Mutating an antibody Fv against a clostridial DUF3791 protein

A helical tryptophan, with acidic residues along the same helix, is the landmark of this site on a DUF3791 domain-containing protein from Clostridia. The binder is an antibody Fv with a heavy chain (HC) and a light chain (LC), each numbered sequentially rather than by an antibody scheme. All structures and binding effects are computed, not measured, and may be mistaken.

Target sequence: MINEKEMDFVVYCVENLANYINEDSVKVFDLLDENELIEGYILKFYDILHTQGKVWIVEDLVEQLEKSGCDEYVSK

Starting design: VH: EVQLVQSGAEVKKPGESLKISCKGSGYTFTNHGIGWVRQMPGKGLEWMGVILPLISKIRYSPSFQGQVTISADKSISTAYLQWSSLKASDTAMYYCARVYYDDDVIGEGDLYDVWGKGTTVTVSS VL: QSVLTQPPSASGTPGQRVTISCSGSSSNIGSNYVYWYQQLPGTAPKLFIYRNNERPSGVPDRFSGSKSGTSASLAISGLRSEDEADYYCAADDDDVPRGVFGTGTKVTVL

In silico complex, binder last:
Amino acid sequence: MINEKEMDFVVYCVENLANYINEDSVKVFDLLDENELIEGYILKFYDILHTQGKVWIVEDLVEQLEKSGCDEYVSK
Amino acid sequence: EVQLVQSGAEVKKPGESLKISCKGSGYTFTNHGIGWVRQMPGKGLEWMGVILPLISKIRYSPSFQGQVTISADKSISTAYLQWSSLKASDTAMYYCARVYYDDDVIGEGDLYDVWGKGTTVTVSS
Amino acid sequence: QSVLTQPPSASGTPGQRVTISCSGSSSNIGSNYVYWYQQLPGTAPKLFIYRNNERPSGVPDRFSGSKSGTSASLAISGLRSEDEADYYCAADDDDVPRGVFGTGTKVTVL
């Protein structure tokens, strides 16, 4: 089960990315989840990722989505 | 005891390459980021970049992107800072520092709780 | 360069209170935690204040931090000769990719 801190971090990632790309948070969650980034990246590497600030995380998630072929959805 | 042990002082000429090291001990190396900070003689602290060794993810300050290379070797708990061609303006003290880890706090960023003693790099012709 | 402005120096006599200001903006100090580092002459920086006003274990309680709006302050009460050092504020920034250090303040004990 995902604990409270891990869930808070998922929300942190989704909300900050949604604000950066000017998109609905639900759509951003679905985009990350469809590319296996919620469980396979954000939660998998929680221990190291949660220490990084807003700009670091957003830029990193944009790179992860670009690596997955989602360039047109993450462009500002 | 948590420590970051940096390699010894370097005296170099312009155009030479250099790789300095920062070895972590007393903690789980892959649980923490390692940042690099420059201090030019008589000047303040400048953030250069950070590496997350577990996932080999590196971020550079825009001022240092393309000027240095940050890397790590997880198997020996060591981070590196390197130049392919040194300039006289690279003369400075270089610190490595461990990114703070608190399980309860998200997104603190460039907070460093443990610092190495620094590596002095002198570049002169 | 740093976007956090500090006075270049501050001084006091033993026992006095010294305050160091750190001026930033809404994207850094206004939105993020403030940290303070002490750098004794010839040594590496050491974390003295985090989360605006918290002290790591081993830092004397005569050091205190505060934050108001886009400014932060470090106060040293009961100034001692061993407090003679450079002090740097720092914070993350919401608009630039990385955290920023203040310009530094040299504290002299007279």
């Amino acid at each position: 089960m995902i604990n409270e801190k891990e869930m808070d971090f998922v929300v942190y990632c989704v909300e900050n990315l949604a604000n950066y790309i000017n998109e609905d948070s639900v759509k951003v969650f679905d985009l990350l989840d469809e590319n296996e980034l919620i469980e396979g990246y954000i939660l998998k590497f929680y221990d190291i990722l949660h220490t990084q600030g807003k700009v670091w995380i957003v830029e990193d998630l944009v790179e992860q989505l670009e690596k997955s072929g989602c360039d047109e959805y993450v462009s500002k | 005891e948590v420590q970051l042990v940096q390699s010894g002082a370097e005296v170099k000429k312009p155009g030479e390459s250099l790789k300095i090291s920062c070895k972590g001990s007393g903690y789980t190396f892959t649980n923490h980021g390692i940042g690099w900070v420059r201090q030019m003689p008589g000047k303040g602290l400048e953030w250069m970049g950070v590496i997350l060794p577990l996932i080999s993810k590196i971020r550079y300050s825009p001022s240092f992107q393309g000027q240095v290379t940050i890397s790590a070797d997880k198997s020996i708990s060591t981070a590196y800072l390197q130049w392919s061609s040194l300039k006289a303006s690279d003369t400075a003290m270089y610190y490595c520092a461990r990114v703070y880890y608190d399980d309860d706090v998200i997104g603190e960023g460039d907070l460093y709780d443990v610092w190495g003693k620094g590596t002095t790099v002198t570049v002169s012709s | 360069q740093s976007v956090l402005t500090q006075p270049p120096s501050a001084s006091g006599t033993p026992g006095q209170r010294v305050t160091i200001s750190c001026s930033g903006s809404s994207s850094n100090i206004g939105s993020n935690y403030v940290y303070w580092y002490q750098q004794l002459p010839g040594t590496a920086p050491k974390l003295f204040i985090y989360r605006n006003n918290e002290r790591p274990s081993g830092v004397p309680d005569r050091f205190s931090g505060s934050k108001s709006g886009t400014s932060a302050s470090l106060a040293i009460s009961g100034l001692r000769s061993e407090d003679e050092a450079d002090y740097y504020c720092a914070a993350d920034d919401d608009d630039v990719p990385r955290g920023v250090f203040g310009t530094g303040t040299k504290v002299t004990v007279l």

At the outset, HC CDR2 covers target F45, I48 and the tryptophan, W56. HC CDR3 runs along target H50 and T51 and reaches F9 and Y12, while LC CDR3 meets target K54 and V55. Each step mutates the baseline, meaning the best design so far, and is compared with it.

Step 1 combines HC I55S and G107P. HC I55 rests against target F45, and HC G107 forms a main-chain hydrogen bond with target H50. Predicted binding is much weaker. No reliable bound arrangement emerges, so new contacts cannot be read. Serine offers little hydrophobic surface, and proline stiffens the loop and lacks an amide hydrogen; either could be responsible.

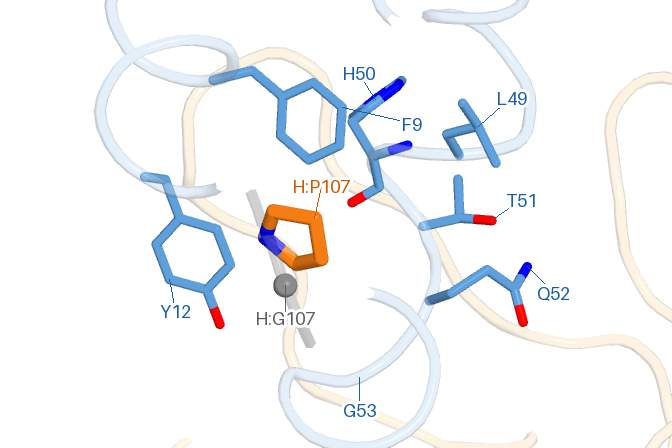
HC G107P near target H50, T51 and Q52, with the old side chain gray, the new one orange and target residues blue. Each close-up shows one of several predicted models, with close polar atoms joined by dashes; the text follows the consensus of the predictions, so the two can differ.

Step 2 pairs HC V99I, at a residue grazing target T51 and Q52, with HC G107I, at the glycine bonded to target H50. The variant is expected to be a weaker binder. HC I107 reaches target Y12 but loses the H50 bond, and the hydrogen bonds from HC D103 to target Y46 and HC G109 to target T51 also disappear. The added bulk probably displaces the loop, though the two mutations are not separated.

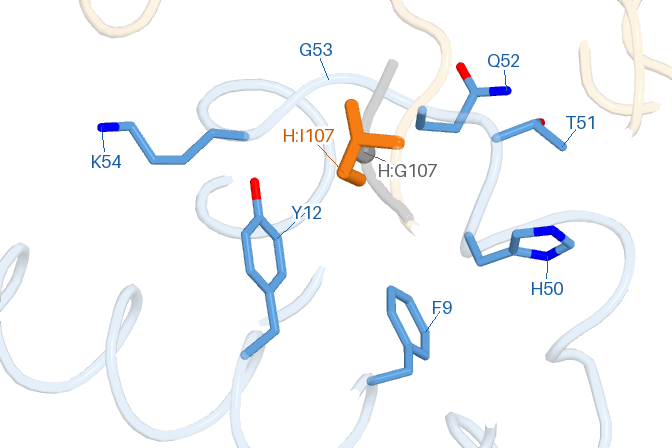
HC G107I beside target Y12, H50 and T51.

Step 3 introduces HC R59L and G107Y. The arginine lies against target W56 and forms a salt bridge with E63, while the glycine holds target H50. Predicted binding is weaker, and the complex cannot be modelled with confidence. Losing a charge pair and crowding the loop with a ring are both plausible causes.

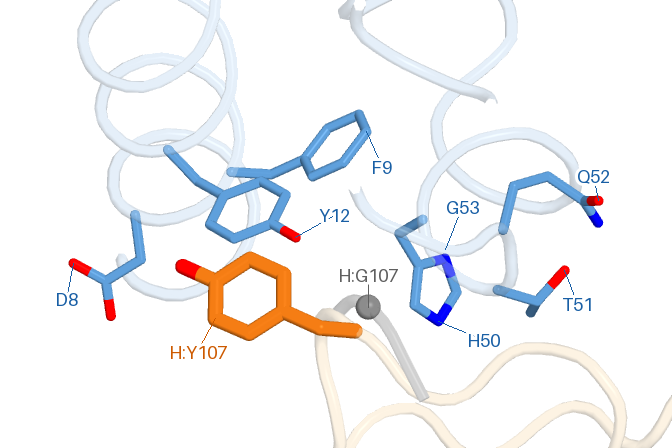
HC G107Y with target F9, Y12 and H50.

In step 4, HC G107E alone replaces the glycine that bonds to target H50. The result is weaker predicted binding. The glutamate only brushes target H50, T51 and Q52, and both the main-chain bond and the salt bridge from LC D94 to target K54 are lost. Together with the three earlier variants, this suggests that the loop needs glycine's small size or flexibility here.

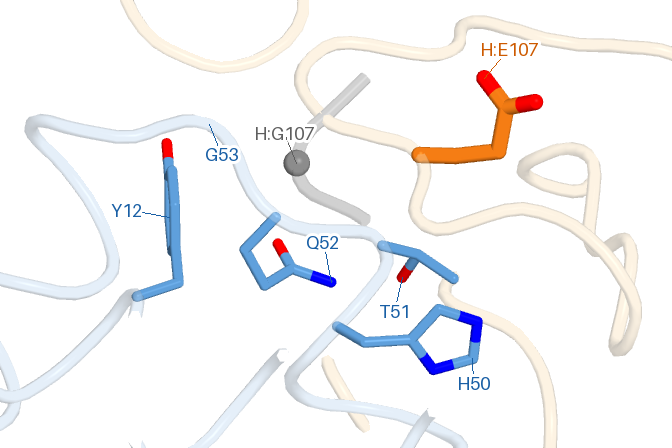
HC G107E next to target H50, T51 and Q52.

Step 5 makes HC N31K and K57D. HC N31 lightly contacts target D47 and I48; HC K57 leans on target W56 and pairs with D60 and E63. This design is expected to be a stronger binder and becomes the baseline. HC K31 remains peripheral, while HC D57 keeps the W56 contact and hydrogen bonds to target Y41. Placing aspartate near two acids looks unfavorable, but HC R59 now bridges target D60 as well as E63, which may compensate. Neither mutation can be credited alone.

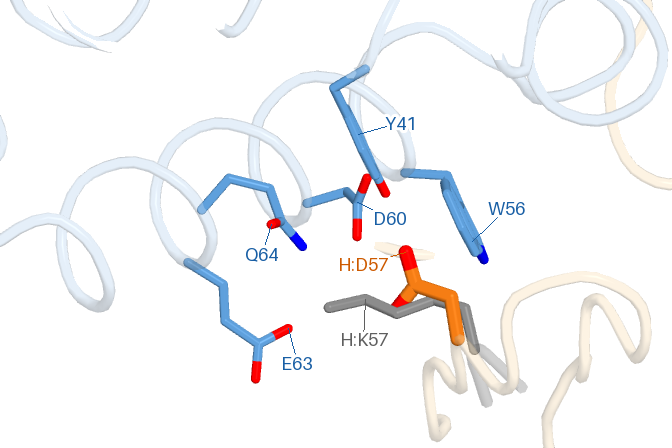
HC K57D among target Y41, W56, D60 and E63.

Step 6 tries HC L52Y and D57F, replacing a leucine that touches target I48, Q52 and W56 and the aspartate bonded to target Y41. Predicted binding is weaker. HC Y52 gains a hydrogen bond to target Q52 but leaves W56. HC F57 contacts target Q52, W56 and D60 without the Y41 bond, and HC R59 loses its close fit against D60. Two rings may be too much for the space around the tryptophan.

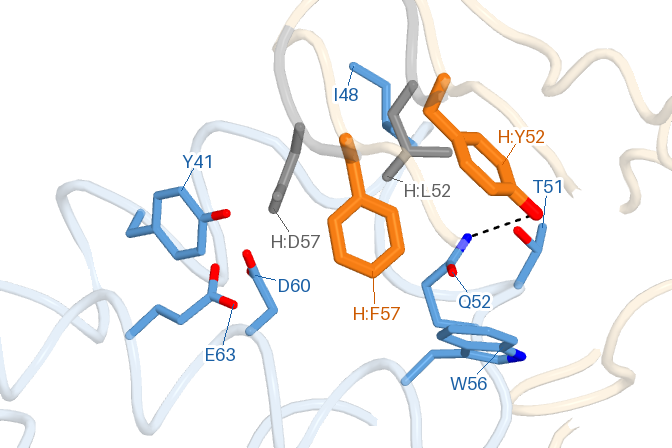
HC D57F and L52Y around target I48, Q52, W56 and D60.

Step 7 is HC Y101H. The tyrosine hydrogen bonds to target D47 and lies along D47, H50 and T51. Predicted binding is about the same, so the baseline stays. Histidine bonds to the target D47 backbone and still touches H50 and T51, apparently doing much the same job, although HC D104 loses its salt bridge to target K5.

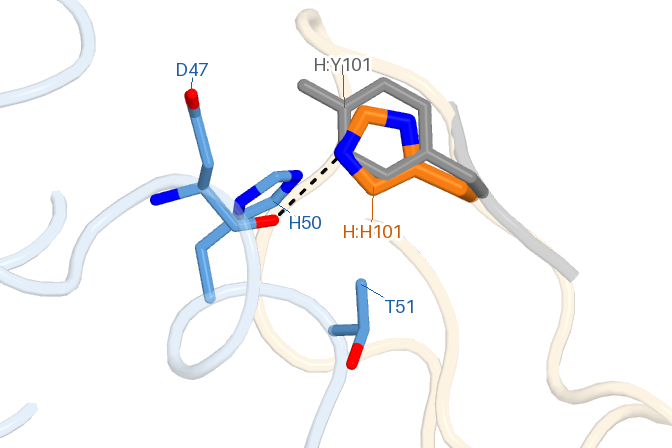
HC Y101H facing target D47, H50 and T51.

Step 8, HC Y100A, removes a ring that only skims target T51. Little change in binding is expected, and the mutation is not kept. The alanine makes no persistent target contact, so the ring probably contributes little. The bond from HC D57 to target Y41 also drops out, suggesting that it is dispensable.

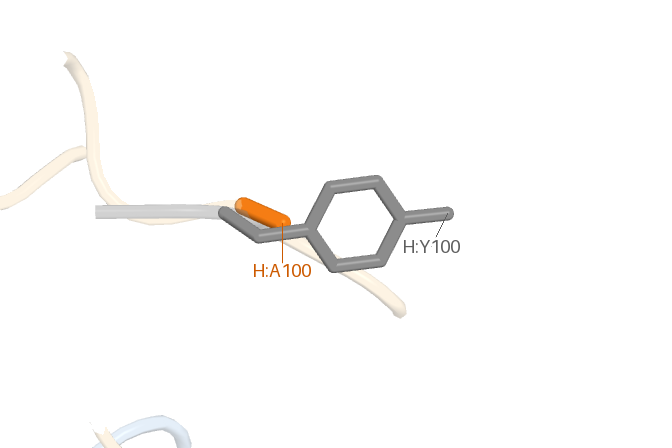
HC Y100A, with no target residue close enough to be drawn.

Step 9 changes HC CDR1 with T30S and G33H, both at residues in marginal contact with target I48. The variant is expected to be a much weaker binder. No dependable complex is obtained, and the slight original contacts do not explain the result. One possibility is that histidine does not fit the space left by glycine.

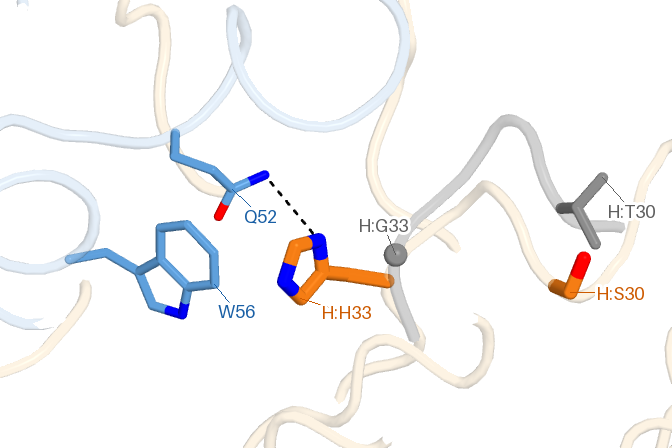
HC G33H and T30S with target Q52 and W56.

Step 10 combines HC R59L, V99F and Y101L. HC R59 bridges target D60 and E63, HC V99 grazes target T51 and Q52, and HC Y101 bonds to target D47. Predicted binding is weaker. HC L59 still touches target W56 and E59 but cannot form salt bridges, HC F99 hardly engages, and HC L101 trades the D47 bond for contact with target I48. Stripping polar partners from three target acids is a likely cost, although no mutation is isolated.

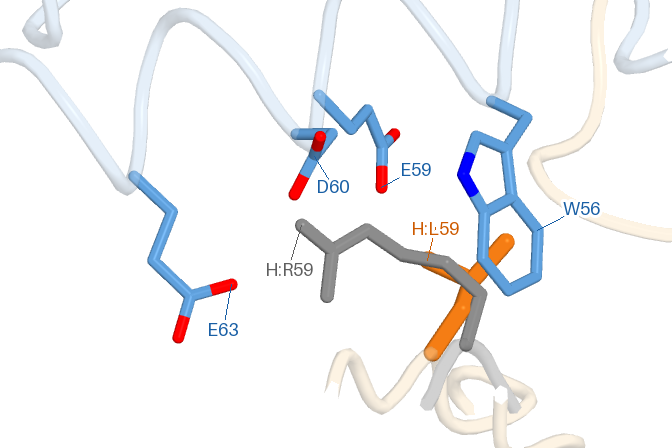
HC R59L beside target W56, E59, D60 and E63.

Step 11 applies HC Y100E, at the tyrosine skimming target T51, and HC I106L, at an isoleucine nestled against target D8, F9 and Y12. A weaker binder is expected. HC E100 has no lasting target contact, and HC L106 exchanges target Y12 for H50. Since alanine is tolerated at HC 100, the cause may be leucine's different shape or the added negative charge near an acidic surface.

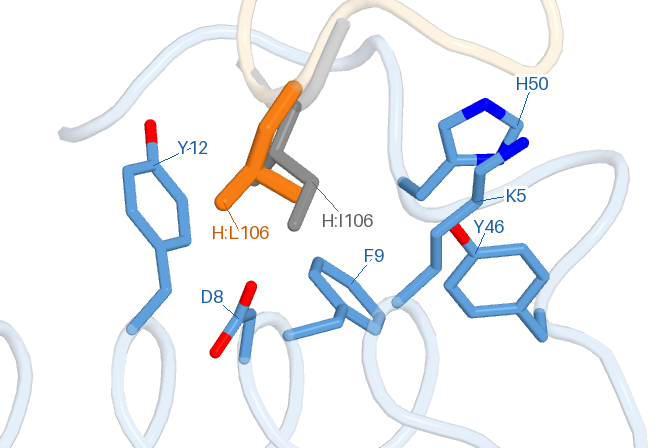
HC I106L against target D8, F9, Y12 and H50.

Step 12 is HC Y101K, again replacing the tyrosine that bonds to target D47 and touches H50 and T51. Predicted binding is stronger, and this becomes the baseline. Lysine keeps contact with all three and forms a salt bridge with D47. HC E108 also gains a main-chain bond to target T51, and HC V50 meets target W56. Positive charge probably suits this spot: tyrosine and histidine perform alike, and leucine belongs to a weaker variant.

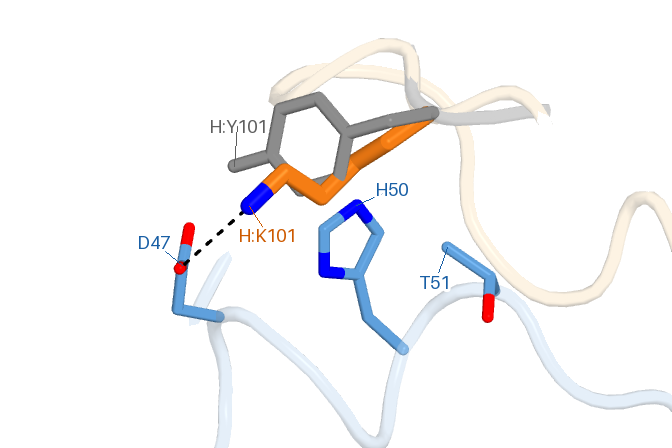
HC Y101K alongside target D47, H50 and T51.

Step 13 pairs HC L54I with D102F. The leucine sits against target F45, and the aspartate makes a backbone hydrogen bond to target H50. Here predicted binding is much weaker. HC I54 retains the F45 contact, but HC F102 loses the H50 bond and neighboring HC D103 loses its bond to target Y46. This points to a disturbed CDR3 conformation, without clearing L54I.

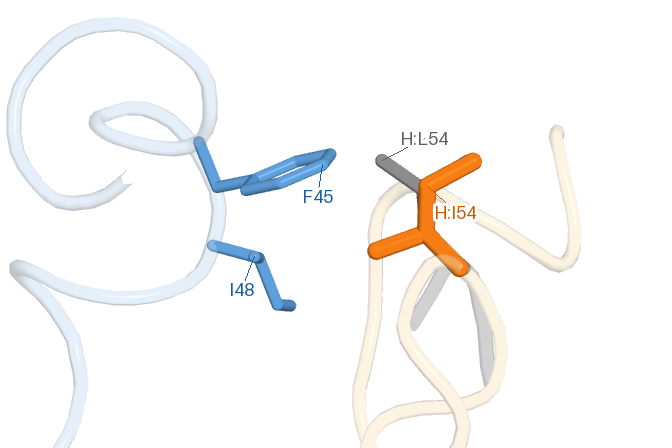
HC L54I near target F45 and I48.

Step 14 makes HC I55L, HC D103E and LC R98S. HC I55 now touches target Y41 and F45, HC D103 bonds through its backbone to target Y46 while lying near D47, and LC R98 has no stable target contact. The design is expected to be a stronger binder, and all three mutations carry forward. HC L55 contacts target F45, I48 and L49; HC E103 keeps the Y46 bond with its charge clear of D47; LC S98 stays out of contact. Better hydrophobic fit or less repulsion could explain the gain.

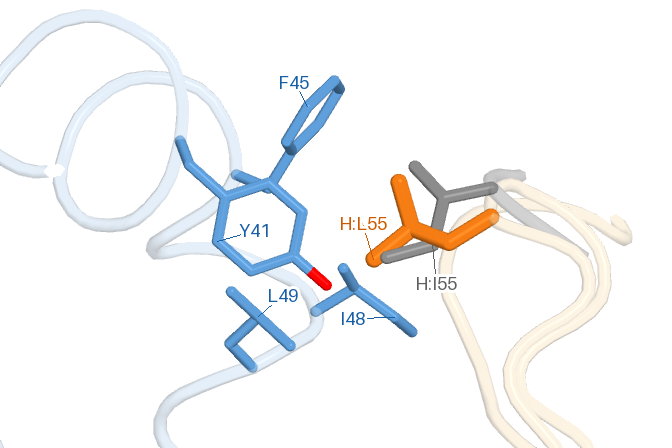
HC I55L with target Y41, F45, I48 and L49.

Step 15 tests HC D57S, at an aspartate resting on target W56 close to the like charge of D60. Predicted binding is essentially unchanged, and the aspartate stays. Serine hydrogen bonds to target D60 but gives up the W56 contact, changes that may offset each other. Negative charge thus appears unnecessary here.

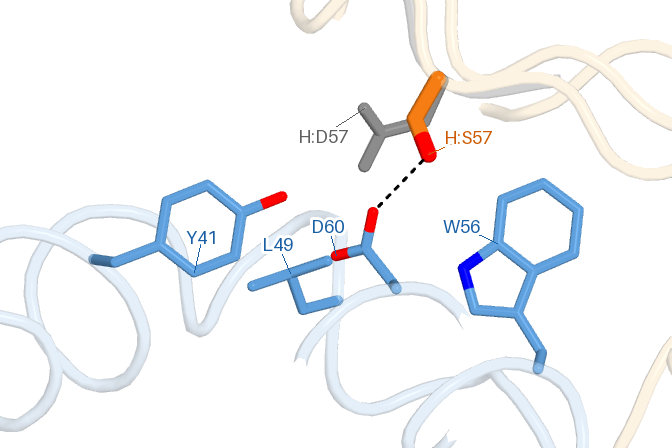
HC D57S near target W56 and D60.

Step 16 combines HC L55I, reverting the leucine that touches target F45, I48 and L49, with LC N32Y, at a CDR1 residue with no steady hold on the target. Predicted binding is stronger, and both mutations are kept. HC I55 contacts target Y41, F45 and L49, LC Y32 hydrogen bonds to target K54, and LC P97 gains contact with target W56. Tyrosine's longer reach plausibly helps, but is not tested alone.

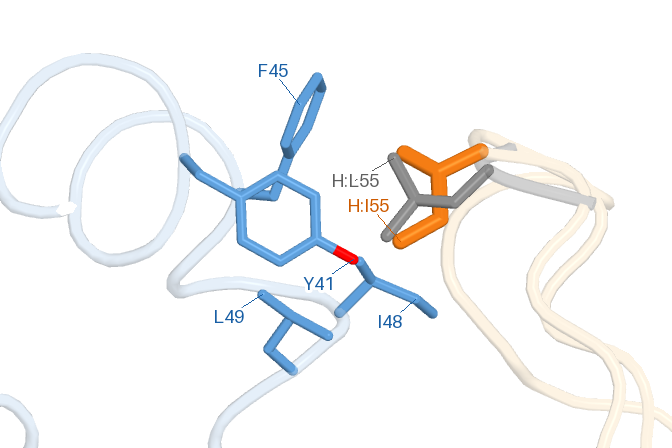
HC L55I among target Y41, F45, I48 and L49.

The step 16 design is the best overall and is expected to be a much stronger binder than the start. It carries HC N31K, K57D, Y101K and D103E, and LC N32Y and R98S. Its interface is confidently modelled, although HC E103 again lies near target D47.

Final design: VH: EVQLVQSGAEVKKPGESLKISCKGSGYTFTKHGIGWVRQMPGKGLEWMGVILPLISDIRYSPSFQGQVTISADKSISTAYLQWSSLKASDTAMYYCARVYKDEDVIGEGDLYDVWGKGTTVTVSS VL: QSVLTQPPSASGTPGQRVTISCSGSSSNIGSYYVYWYQQLPGTAPKLFIYRNNERPSGVPDRFSGSKSGTSASLAISGLRSEDEADYYCAADDDDVPSGVFGTGTKVTVL

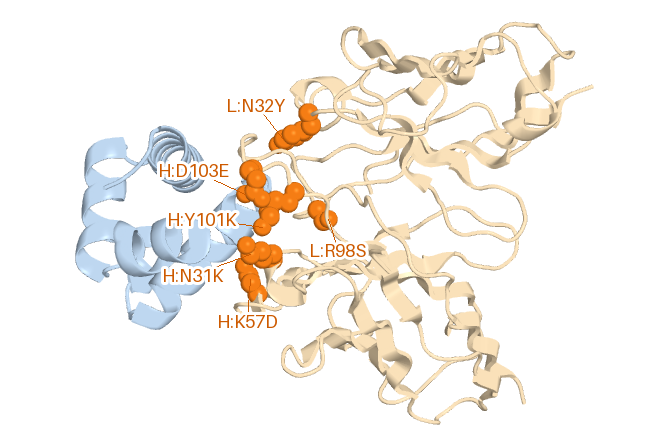
The final complex, with the target pale blue, the binder pale orange and side chains that differ from the start as orange spheres.

For this target, the predictions favor aliphatic side chains on the hydrophobic patches: leucine at HC 52 against target I48 and W56, isoleucine or leucine at HC 55 against target F45 and L49, and isoleucine at HC 106 against target F9 and Y12. They favor positive partners for the target's acids, namely lysine at HC 101 for D47, the only gain traced to a single mutation, and arginine at HC 59 for D60 and E63. Target K54 is served by LC D94 and Y32. HC 57 accepts aspartate or serine, and HC 100 can lose its ring.

The predictions also favor preserving the main-chain hydrogen bonds from HC CDR3 to target H50 and T51, with glycine at HC 107 and aspartate at HC 102. Replacing that glycine is the clearest thing to avoid. On evidence from combined mutations only, other risks are rings at HC 33 or 102, paired rings at HC 52 and 57, serine at HC 55 and leucine at HC 59 or 101.